Mutating an antibody Fv against a Bacteroidota acyl carrier protein dehydratase

The target was a 3-hydroxymyristoyl/3-hydroxydecanoyl-(acyl carrier protein) dehydratase from Bacteroidota, a type of enzyme used in bacterial fatty acid synthesis.

Target sequence: MKYIPQGPPFVMIDELLRTGDTETLTAFTVREGHLFVDNGHFTEPGLMENMAQTAAAGMGKKAEDNQEPVRVGFIGAIKNWQLHRLPVIGDTLNTRISVLHQVMNAHIVQAVITCGGAPVAEAEFKIFLQEA

Its site spanned loops around Pro5 to Phe10 and Leu35 to Thr43, a helical stretch from Glu44 to Met59, and strand residues including Gly73, Ile75 and Ile78. The binder was an antibody Fv, numbered here sequentially along its heavy and light chains.

Starting design: VH: DVQLQESGPSLVKPSQTLSLTCSVTGDSVSRNSWSWIRKFPGNRLEYMGYVITPYWGYYNPSLKSRISITRDTSKNQYYLDLNSVTTEDTATYYCANYLLRYWGQGTLVTVSA VL: DIVLTQSPATLSVTPGNSVSLSCRASQSVSKSLHWYQQKSHESPRLLIKYASRRVSGIPSRFRGRGRGTRFRLSINSVETEDFGMYFCQQLFLALWTFGGGTKLEIK

Folding the sequences together gives this model.
Amino acid sequence: MKYIPQGPPFVMIDELLRTGDTETLTAFTVREGHLFVDNGHFTEPGLMENMAQTAAAGMGKKAEDNQEPVRVGFIGAIKNWQLHRLPVIGDTLNTRISVLHQVMNAHIVQAVITCGGAPVAEAEFKIFLQEA
Amino acid sequence: DVQLQESGPSLVKPSQTLSLTCSVTGDSVSRNSWSWIRKFPGNRLEYMGYVITPYWGYYNPSLKSRISITRDTSKNQYYLDLNSVTTEDTATYYCANYLLRYWGQGTLVTVSA
Amino acid sequence: DIVLTQSPATLSVTPGNSVSLSCRASQSVSKSLHWYQQKSHESPRLLIKYASRRVSGIPSRFRGRGRGTRFRLSINSVETEDFGMYFCQQLFLALWTFGGGTKLEIK
Repeated sequence: MKYIPQGPPFVMIDELLRTGDTETLTAFTVREGHLFVDNGHFTEPGLMENMAQTAAAGMGKKAEDNQEPVRVGFIGAIKNWQLHRLPVIGDTLNTRISVLHQVMNAHIVQAVITCGGAPVAEAEFKIFLQEA
Repeated sequence: DVQLQESGPSLVKPSQTLSLTCSVTGDSVSRNSWSWIRKFPGNRLEYMGYVITPYWGYYNPSLKSRISITRDTSKNQYYLDLNSVTTEDTATYYCANYLLRYWGQGTLVTVSA
Repeated sequence: DIVLTQSPATLSVTPGNSVSLSCRASQSVSKSLHWYQQKSHESPRLLIKYASRRVSGIPSRFRGRGRGTRFRLSINSVETEDFGMYFCQQLFLALWTFGGGTKLEIK
């Protein structure tokens, strides 16, 4: 998938389900042996990474659709982290990234992960895009 | 088995850019996320950030625009650039994988006039 | 930022005795806390992941416990190779932070 980092075991997203001006939605199924699985559970670092990579994928797709260069991004801050439960092997995660604010190269986004419609985790990210 | 080795200058002058290389063996740079950590005099450890190539990373906000972490898959290496250093950047620098299971030996970098 | 406070700063012990090292977080980190050992002139070594799960190859005399804001690393029957620095690290929030360390030294 060309908007998602290449190479196992860093596949954090199985499918980019939807992109829009202010929204990105992905799917990912938790598998035994994954880097972020510990004792049958997908861990907090894995959930955070899934959110970050969903944001990156959405921004990459949007740049291509607008015929602009894909820019390198980084997380400048994470706040309001809430964990409802850790997913287990076999769970399929849906991650929604919603842009709340955009000022120049800074984006404030809401990230929400659900599994079967039930809440898993959420946070706000401050994302910076570097000049091309 | 995964092995990491830092390389670069041991002395850097204030206001210059500190540039370090981590050489990875036993795994491909493209197969993991790779971190930089530093240990100050007095034993304080600080997580600096990581790279997920080619498009994504996380950087410690205290380092903001001073830090860049990049990779070169053809050389199986990744890099730290820290701009505008001061004497307070004197530390032992470690490369490590994302979850800090595997660490390099560490390289002491002194920032001094 | 989540601040991790380790105590004591230095712990002197005779080999064969048992010790307990403390790590306190400024807010809950659930079980997302790792413990590291660092001996002189060596790199940190991961001992315990997720508060209580010993990494493969780590001796059973090392035991971690805790949840939320209070964590402990116990070493039963300290051996001479155990002396060095011990650090806790939280990985609950993306900006991962370390405690200030506890130095375990021979009495």

Nothing was measured in a lab: every structure and every effect came from computational prediction.

The first variant was heavy Y59H with light Y50L/W96Y. Its predicted outcome for engagement of the target was a large loss, and the model could not place it reliably. Heavy Tyr59 had rested on target Phe74, light Trp96 had grazed Pro45, and light Tyr50 had lain against Asp38 and Thr43. Leucine could not keep that tyrosine's hydrogen bond to Thr43, though no mutation could be blamed individually.

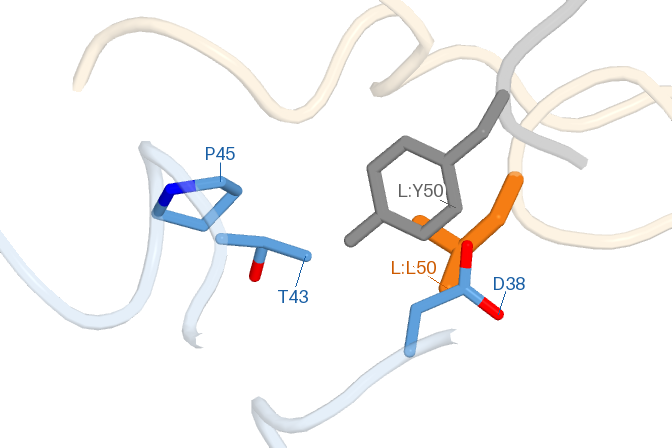
Light Y50L near target Asp38, Thr43 and Pro45, with the old side chain gray, the new one orange and target residues blue. Only one of the repeated predictions is pictured each time, with dashes for its possible hydrogen bonds; the discussion ignores those that don't recur across predictions.

What heavy N32D produced, in CDR-H1, was essentially unaltered predicted binding. Asparagine had leaned on target Phe10, whereas aspartate only brushed Gln6, Phe10 and Leu35, and its charge found no partner. The starting design remained the running best.

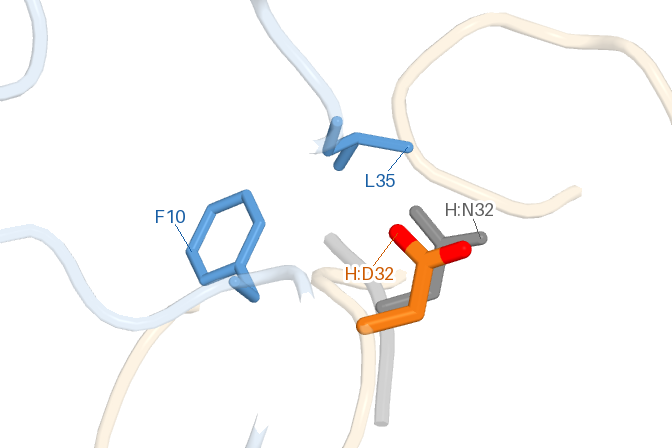
Heavy N32D beside target Phe10 and Leu35.

The computed outcome of heavy Y50F/Y98S with light L91V was a large loss of binding, with no trustworthy docking. Phenylalanine lacked the hydroxyl with which heavy Tyr50 had hydrogen bonded to target Glu49. The other mutations shrank side chains that had covered Phe36 and Pro45. Any of these changes might have mattered, and all were dropped.

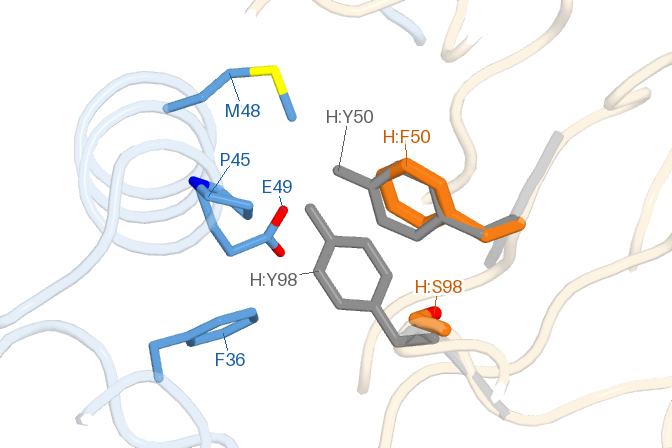
Heavy Y98S and Y50F laid onto the earlier design's pose, with target Phe36, Pro45, Met48 and Glu49.

Heavy Y58V, in CDR-H2, was annotated as affinity-enhancing in the prediction and became the running best. Both tyrosine and valine lay against target Ile75, so the contacts alone did not explain the gain. Valine favors extended backbone, which may have suited a position next to heavy Gly57, whose backbone paired with the target strand.

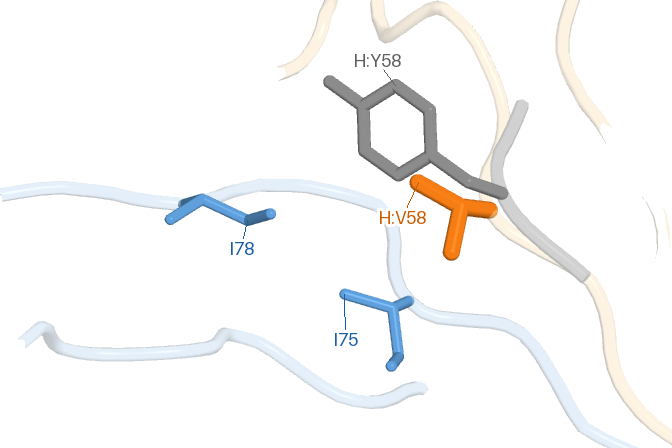
Heavy Y58V beside target Ile75 and Ile78.

According to the prediction, heavy W56Y/L99I with light R53L made the binder far worse at holding the target, leaving its placement uncertain. Heavy Trp56 had nestled among target Ala56, Met59, Gly73, Ile75, Ile127 and Leu129 and hydrogen bonded to the Arg71 backbone. Tyrosine would probably fill that space less well. Heavy Leu99 had touched Leu35, Phe36 and Pro45, and light Arg53 had made a salt bridge to Asp38 that leucine could not.

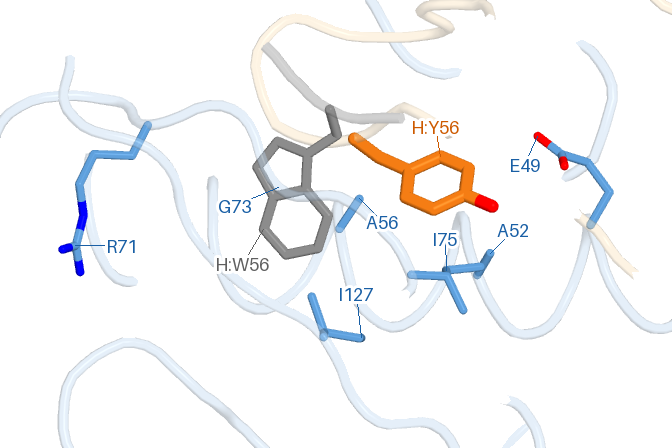
Heavy W56Y among target Ala56, Arg71, Gly73, Ile75 and Ile127.

For light F92S, in CDR-L3, the modelled outcome was an improvement, and it was carried forward. Phenylalanine had pressed against target Glu44 and Trp81, whereas serine hydrogen bonded to Glu44. A hydroxyl plausibly served the carboxylate better than a nonpolar ring did.

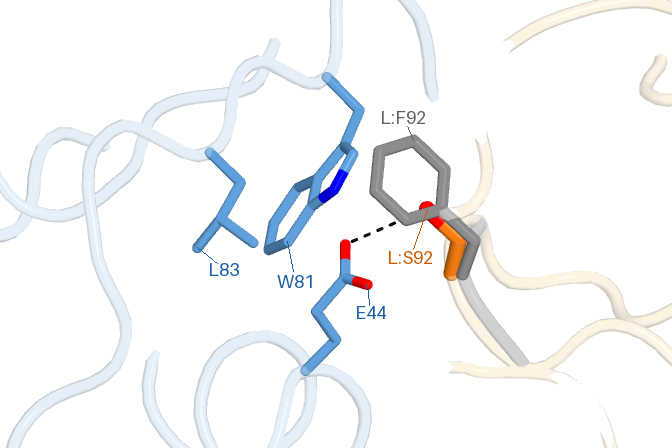
Light F92S near target Glu44, Trp81 and Leu83.

Heavy T53S with light S92F/A94L produced about the same predicted binding. The restored phenylalanine gave up the Glu44 hydrogen bond but regained target Trp81, including a bond through its own backbone. Light Leu94 reached Ile78 as well as Met48, and heavy Ser53 met Pro5 where threonine had skimmed Ala56. Gains and losses may have cancelled, and the running best stood.

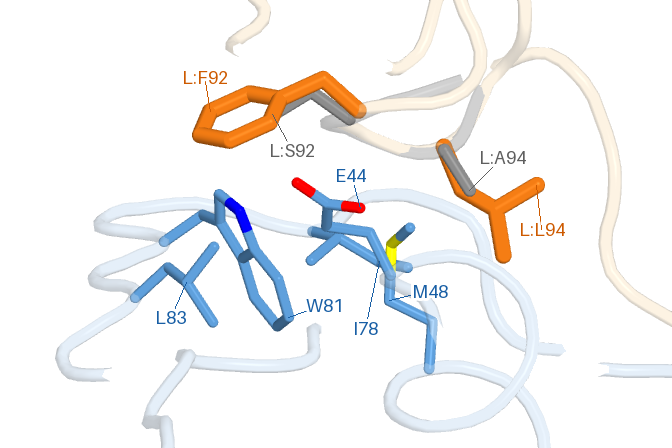
Light S92F and A94L with target Glu44, Met48, Ile78 and Trp81.

The predicted outcome of heavy V58T/Y98H with light S32Y was a loss of binding. The more polar threonine scarcely reached target Ile75, and neighboring heavy Gly57 lost its backbone bond to that residue. Histidine kept Phe36 but surrendered the tyrosine's contacts with Pro45 and Glu49. Light Tyr32 spread over Thr43, Glu44 and Pro45, and light Lys31 gained a salt bridge to Asp38, but these evidently did not compensate.

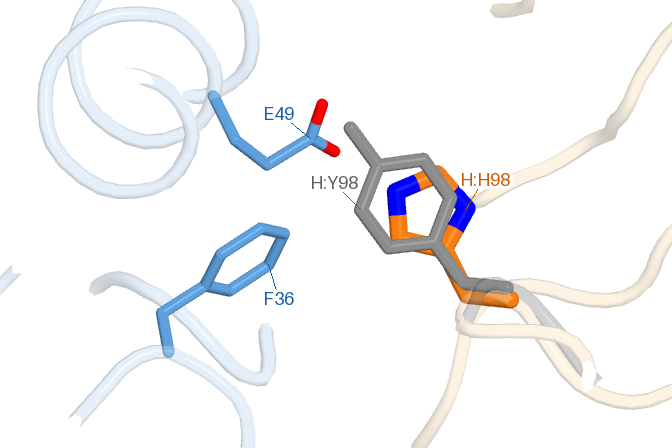
Heavy Y98H near target Phe36 and Glu49, with the old binder laid onto the new pose.

Heavy L99I alone, in CDR-H3, was annotated as affinity-neutral by the model and was not kept. Isoleucine covered target Phe36 and Pro45 as leucine had. This tolerance suggested that the earlier collapse with W56Y and R53L owed more to one or both of those mutations.

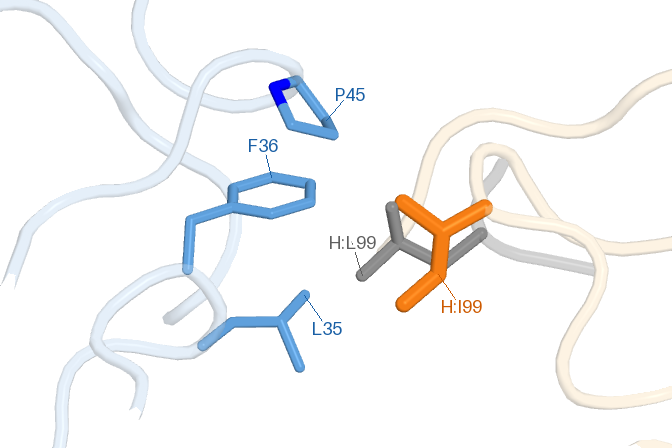
Heavy L99I beside target Leu35, Phe36 and Pro45.

According to the prediction, light S32G, in CDR-L1, made the binder worse at holding the target. Serine had hydrogen bonded to target Glu44, which glycine hardly contacted. Light Ser92 lost its bond to Glu44 too, suggesting that the serines held the carboxylate cooperatively.

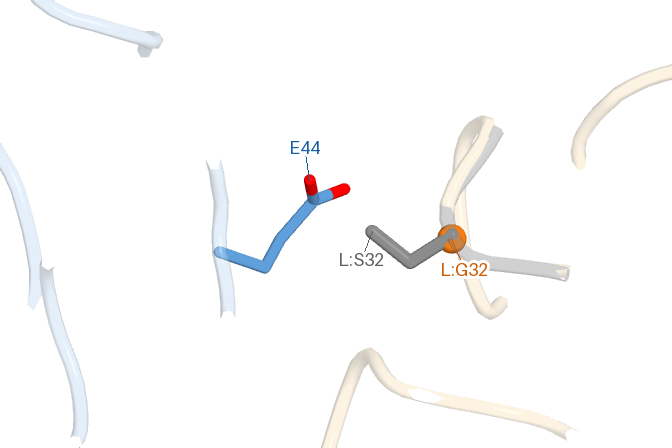
Light S32G beside target Glu44.

The computed outcome of heavy S30T/N32D with light A94L was an improvement, giving a new running best. Heavy Thr30 formed a backbone hydrogen bond with target Gly7, which serine had only approached. Heavy Asp32 settled on Phe10, and neighboring Arg31 gained Pro9. Light Leu94 again extended from Met48 to Ile78. N32D and A94L had each appeared in neutral variants, but S30T was never tried alone, so the credit stayed with the combination.

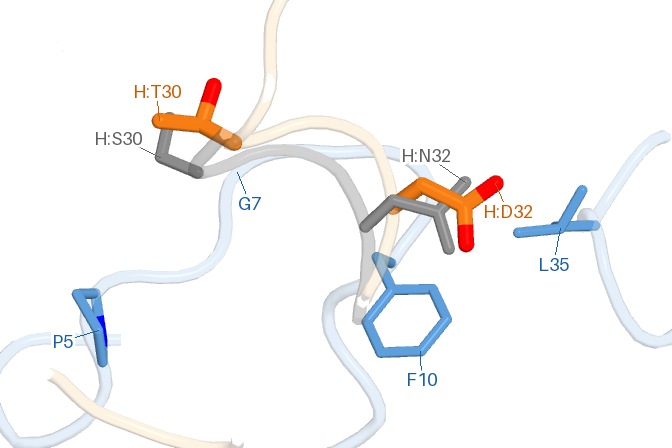
Heavy S30T and N32D with target Pro5, Gly7, Phe10 and Leu35.

What light R53Y produced, in CDR-L2, was weaker predicted binding. Arginine had formed a salt bridge with target Asp38, while tyrosine merely rested on Asn39. The acidic loop appeared to favor a positive charge here, and arginine stayed.

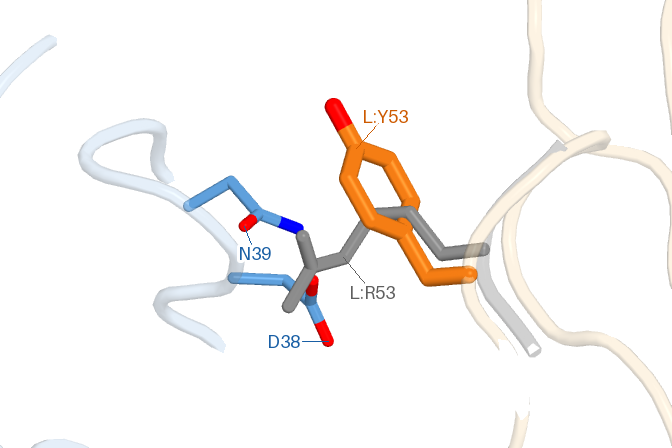
Light R53Y near target Asp38 and Asn39.

The modelled outcome of heavy Y98R, in CDR-H3, was a gain in binding, and it joined the running best. Tyrosine had touched target Phe10, Phe36, Pro45 and Glu49 and hydrogen bonded to the Pro45 backbone. Arginine kept only Phe10 as a packing partner but formed a salt bridge with Glu49. Charge pairing apparently outweighed the lost contacts, including those of heavy Tyr59 with Phe74 and Ile75. The serine and histidine tried earlier had offered neither the reach nor a dependable positive charge.

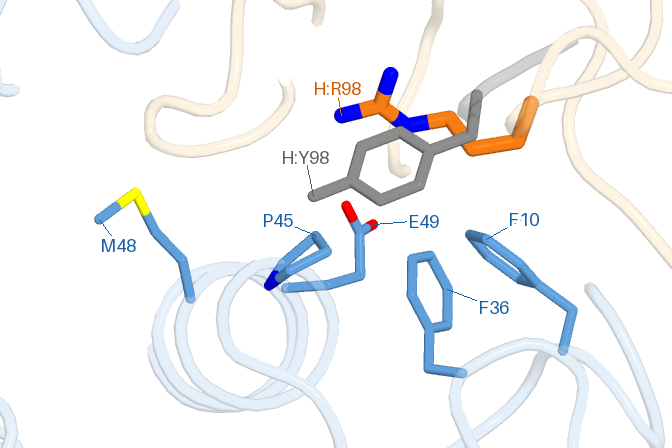
Heavy Y98R among target Phe10, Phe36, Pro45, Met48 and Glu49.

Heavy S33G with light L91F/L94F was annotated as strongly affinity-reducing in the prediction. Glycine nearly lost the serine's contact with target Phe10, and light Phe91 stayed on Pro45. Light Phe94 added Ala52, Ile75 and Phe125 to its neighbors, yet light Ser92 lost its bond to Glu44. The larger rings may have disturbed CDR-L3, though the glycine could also have been responsible.

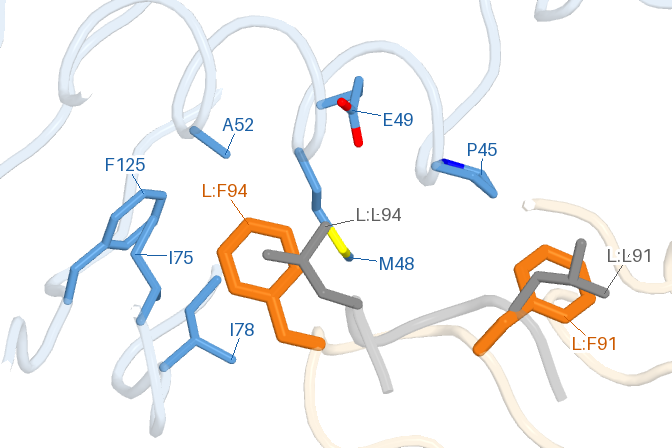
Light L94F and L91F with target Pro45, Met48, Ala52, Ile75, Ile78 and Phe125.

According to the prediction, light L91M made the binder worse at holding the target. Methionine sat on target Pro45 as leucine had, but the bond from light Ser92 to Glu44 disappeared again, along with heavy chain contacts to Pro5 and Leu35. Leucine's shape may have helped position the neighboring serine. The valine and phenylalanine tried here had also been in losing variants.

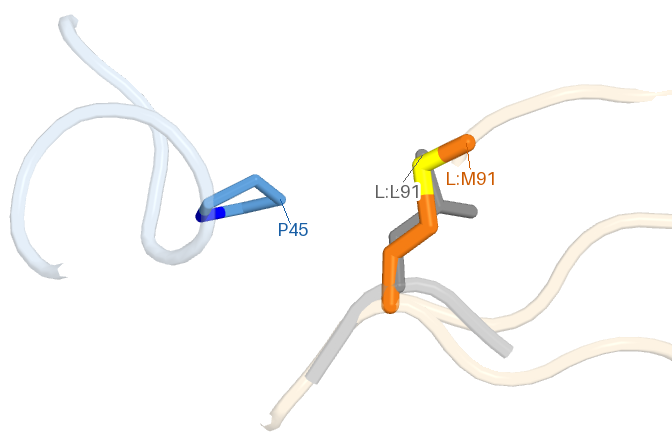
Light L91M beside target Pro45.

For heavy Y55D, in CDR-H2, the predicted outcome was no real change, and it was not adopted. Aspartate lost the tyrosine's contact with target Val72 but kept Val70 and the backbone hydrogen bond with Gly73. The position seemed to contribute mainly through its backbone.

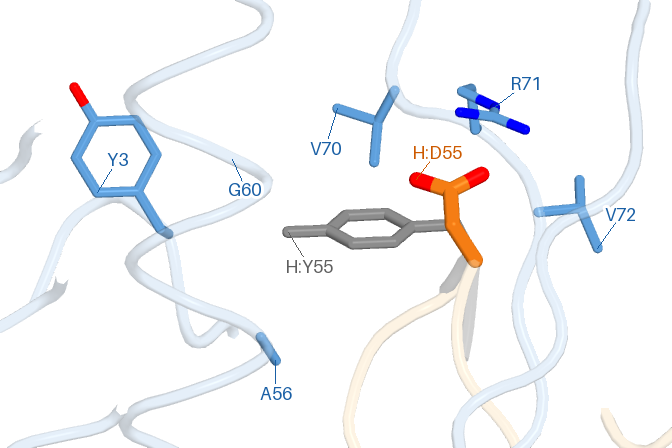
Heavy Y55D near target Val70, Arg71 and Val72.

The overall best design carried heavy S30T/N32D/Y58V/Y98R and light F92S/A94L. Its predicted binding was far better than that of the start, and its interface was modelled with confidence.

Final design: VH: DVQLQESGPSLVKPSQTLSLTCSVTGDSVTRDSWSWIRKFPGNRLEYMGYVITPYWGVYNPSLKSRISITRDTSKNQYYLDLNSVTTEDTATYYCANRLLRYWGQGTLVTVSA VL: DIVLTQSPATLSVTPGNSVSLSCRASQSVSKSLHWYQQKSHESPRLLIKYASRRVSGIPSRFRGRGRGTRFRLSINSVETEDFGMYFCQQLSLLLWTFGGGTKLEIK

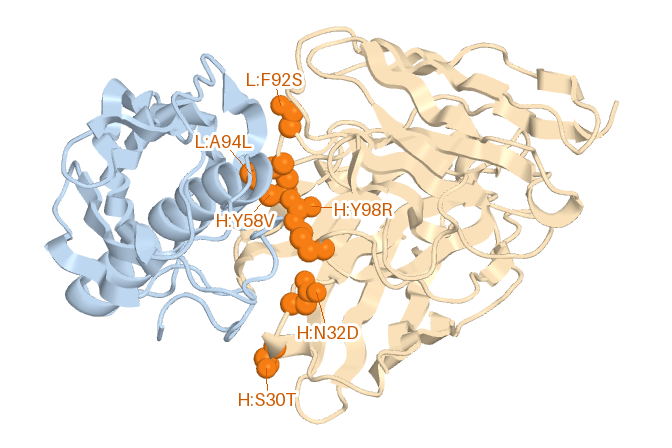
The final complex, with the target pale blue, the binder pale orange and side chains that differ from the start as orange spheres.

The predictions favored a binder that answered the target's acidic residues with suitable partners: heavy Arg98 beside Tyr50 at Glu49, light Arg53 beside Lys49 at Asp38, and the small hydroxyls of light Ser32 and Ser92 at Glu44. They also favored CDR-H2 backbone pairing with target Gly73 and Ile75, supported by a compact nonpolar valine at heavy 58. Heavy Trp56 occupied the hydrophobic patch around Ala56, Met59 and Ile127, although it was never tested alone. Leucines suited light 91 over Pro45 and light 94 over Met48 and Ile78, while heavy 55 and 99 tolerated the substitutions tried.

The predictions disfavored removing the charge at light 53, stripping the side chain from light 32, and replacing light Leu91. Extra aromatic bulk in CDR-L3 was suspect too, since a wider set of contacts did not by itself bring better predicted binding.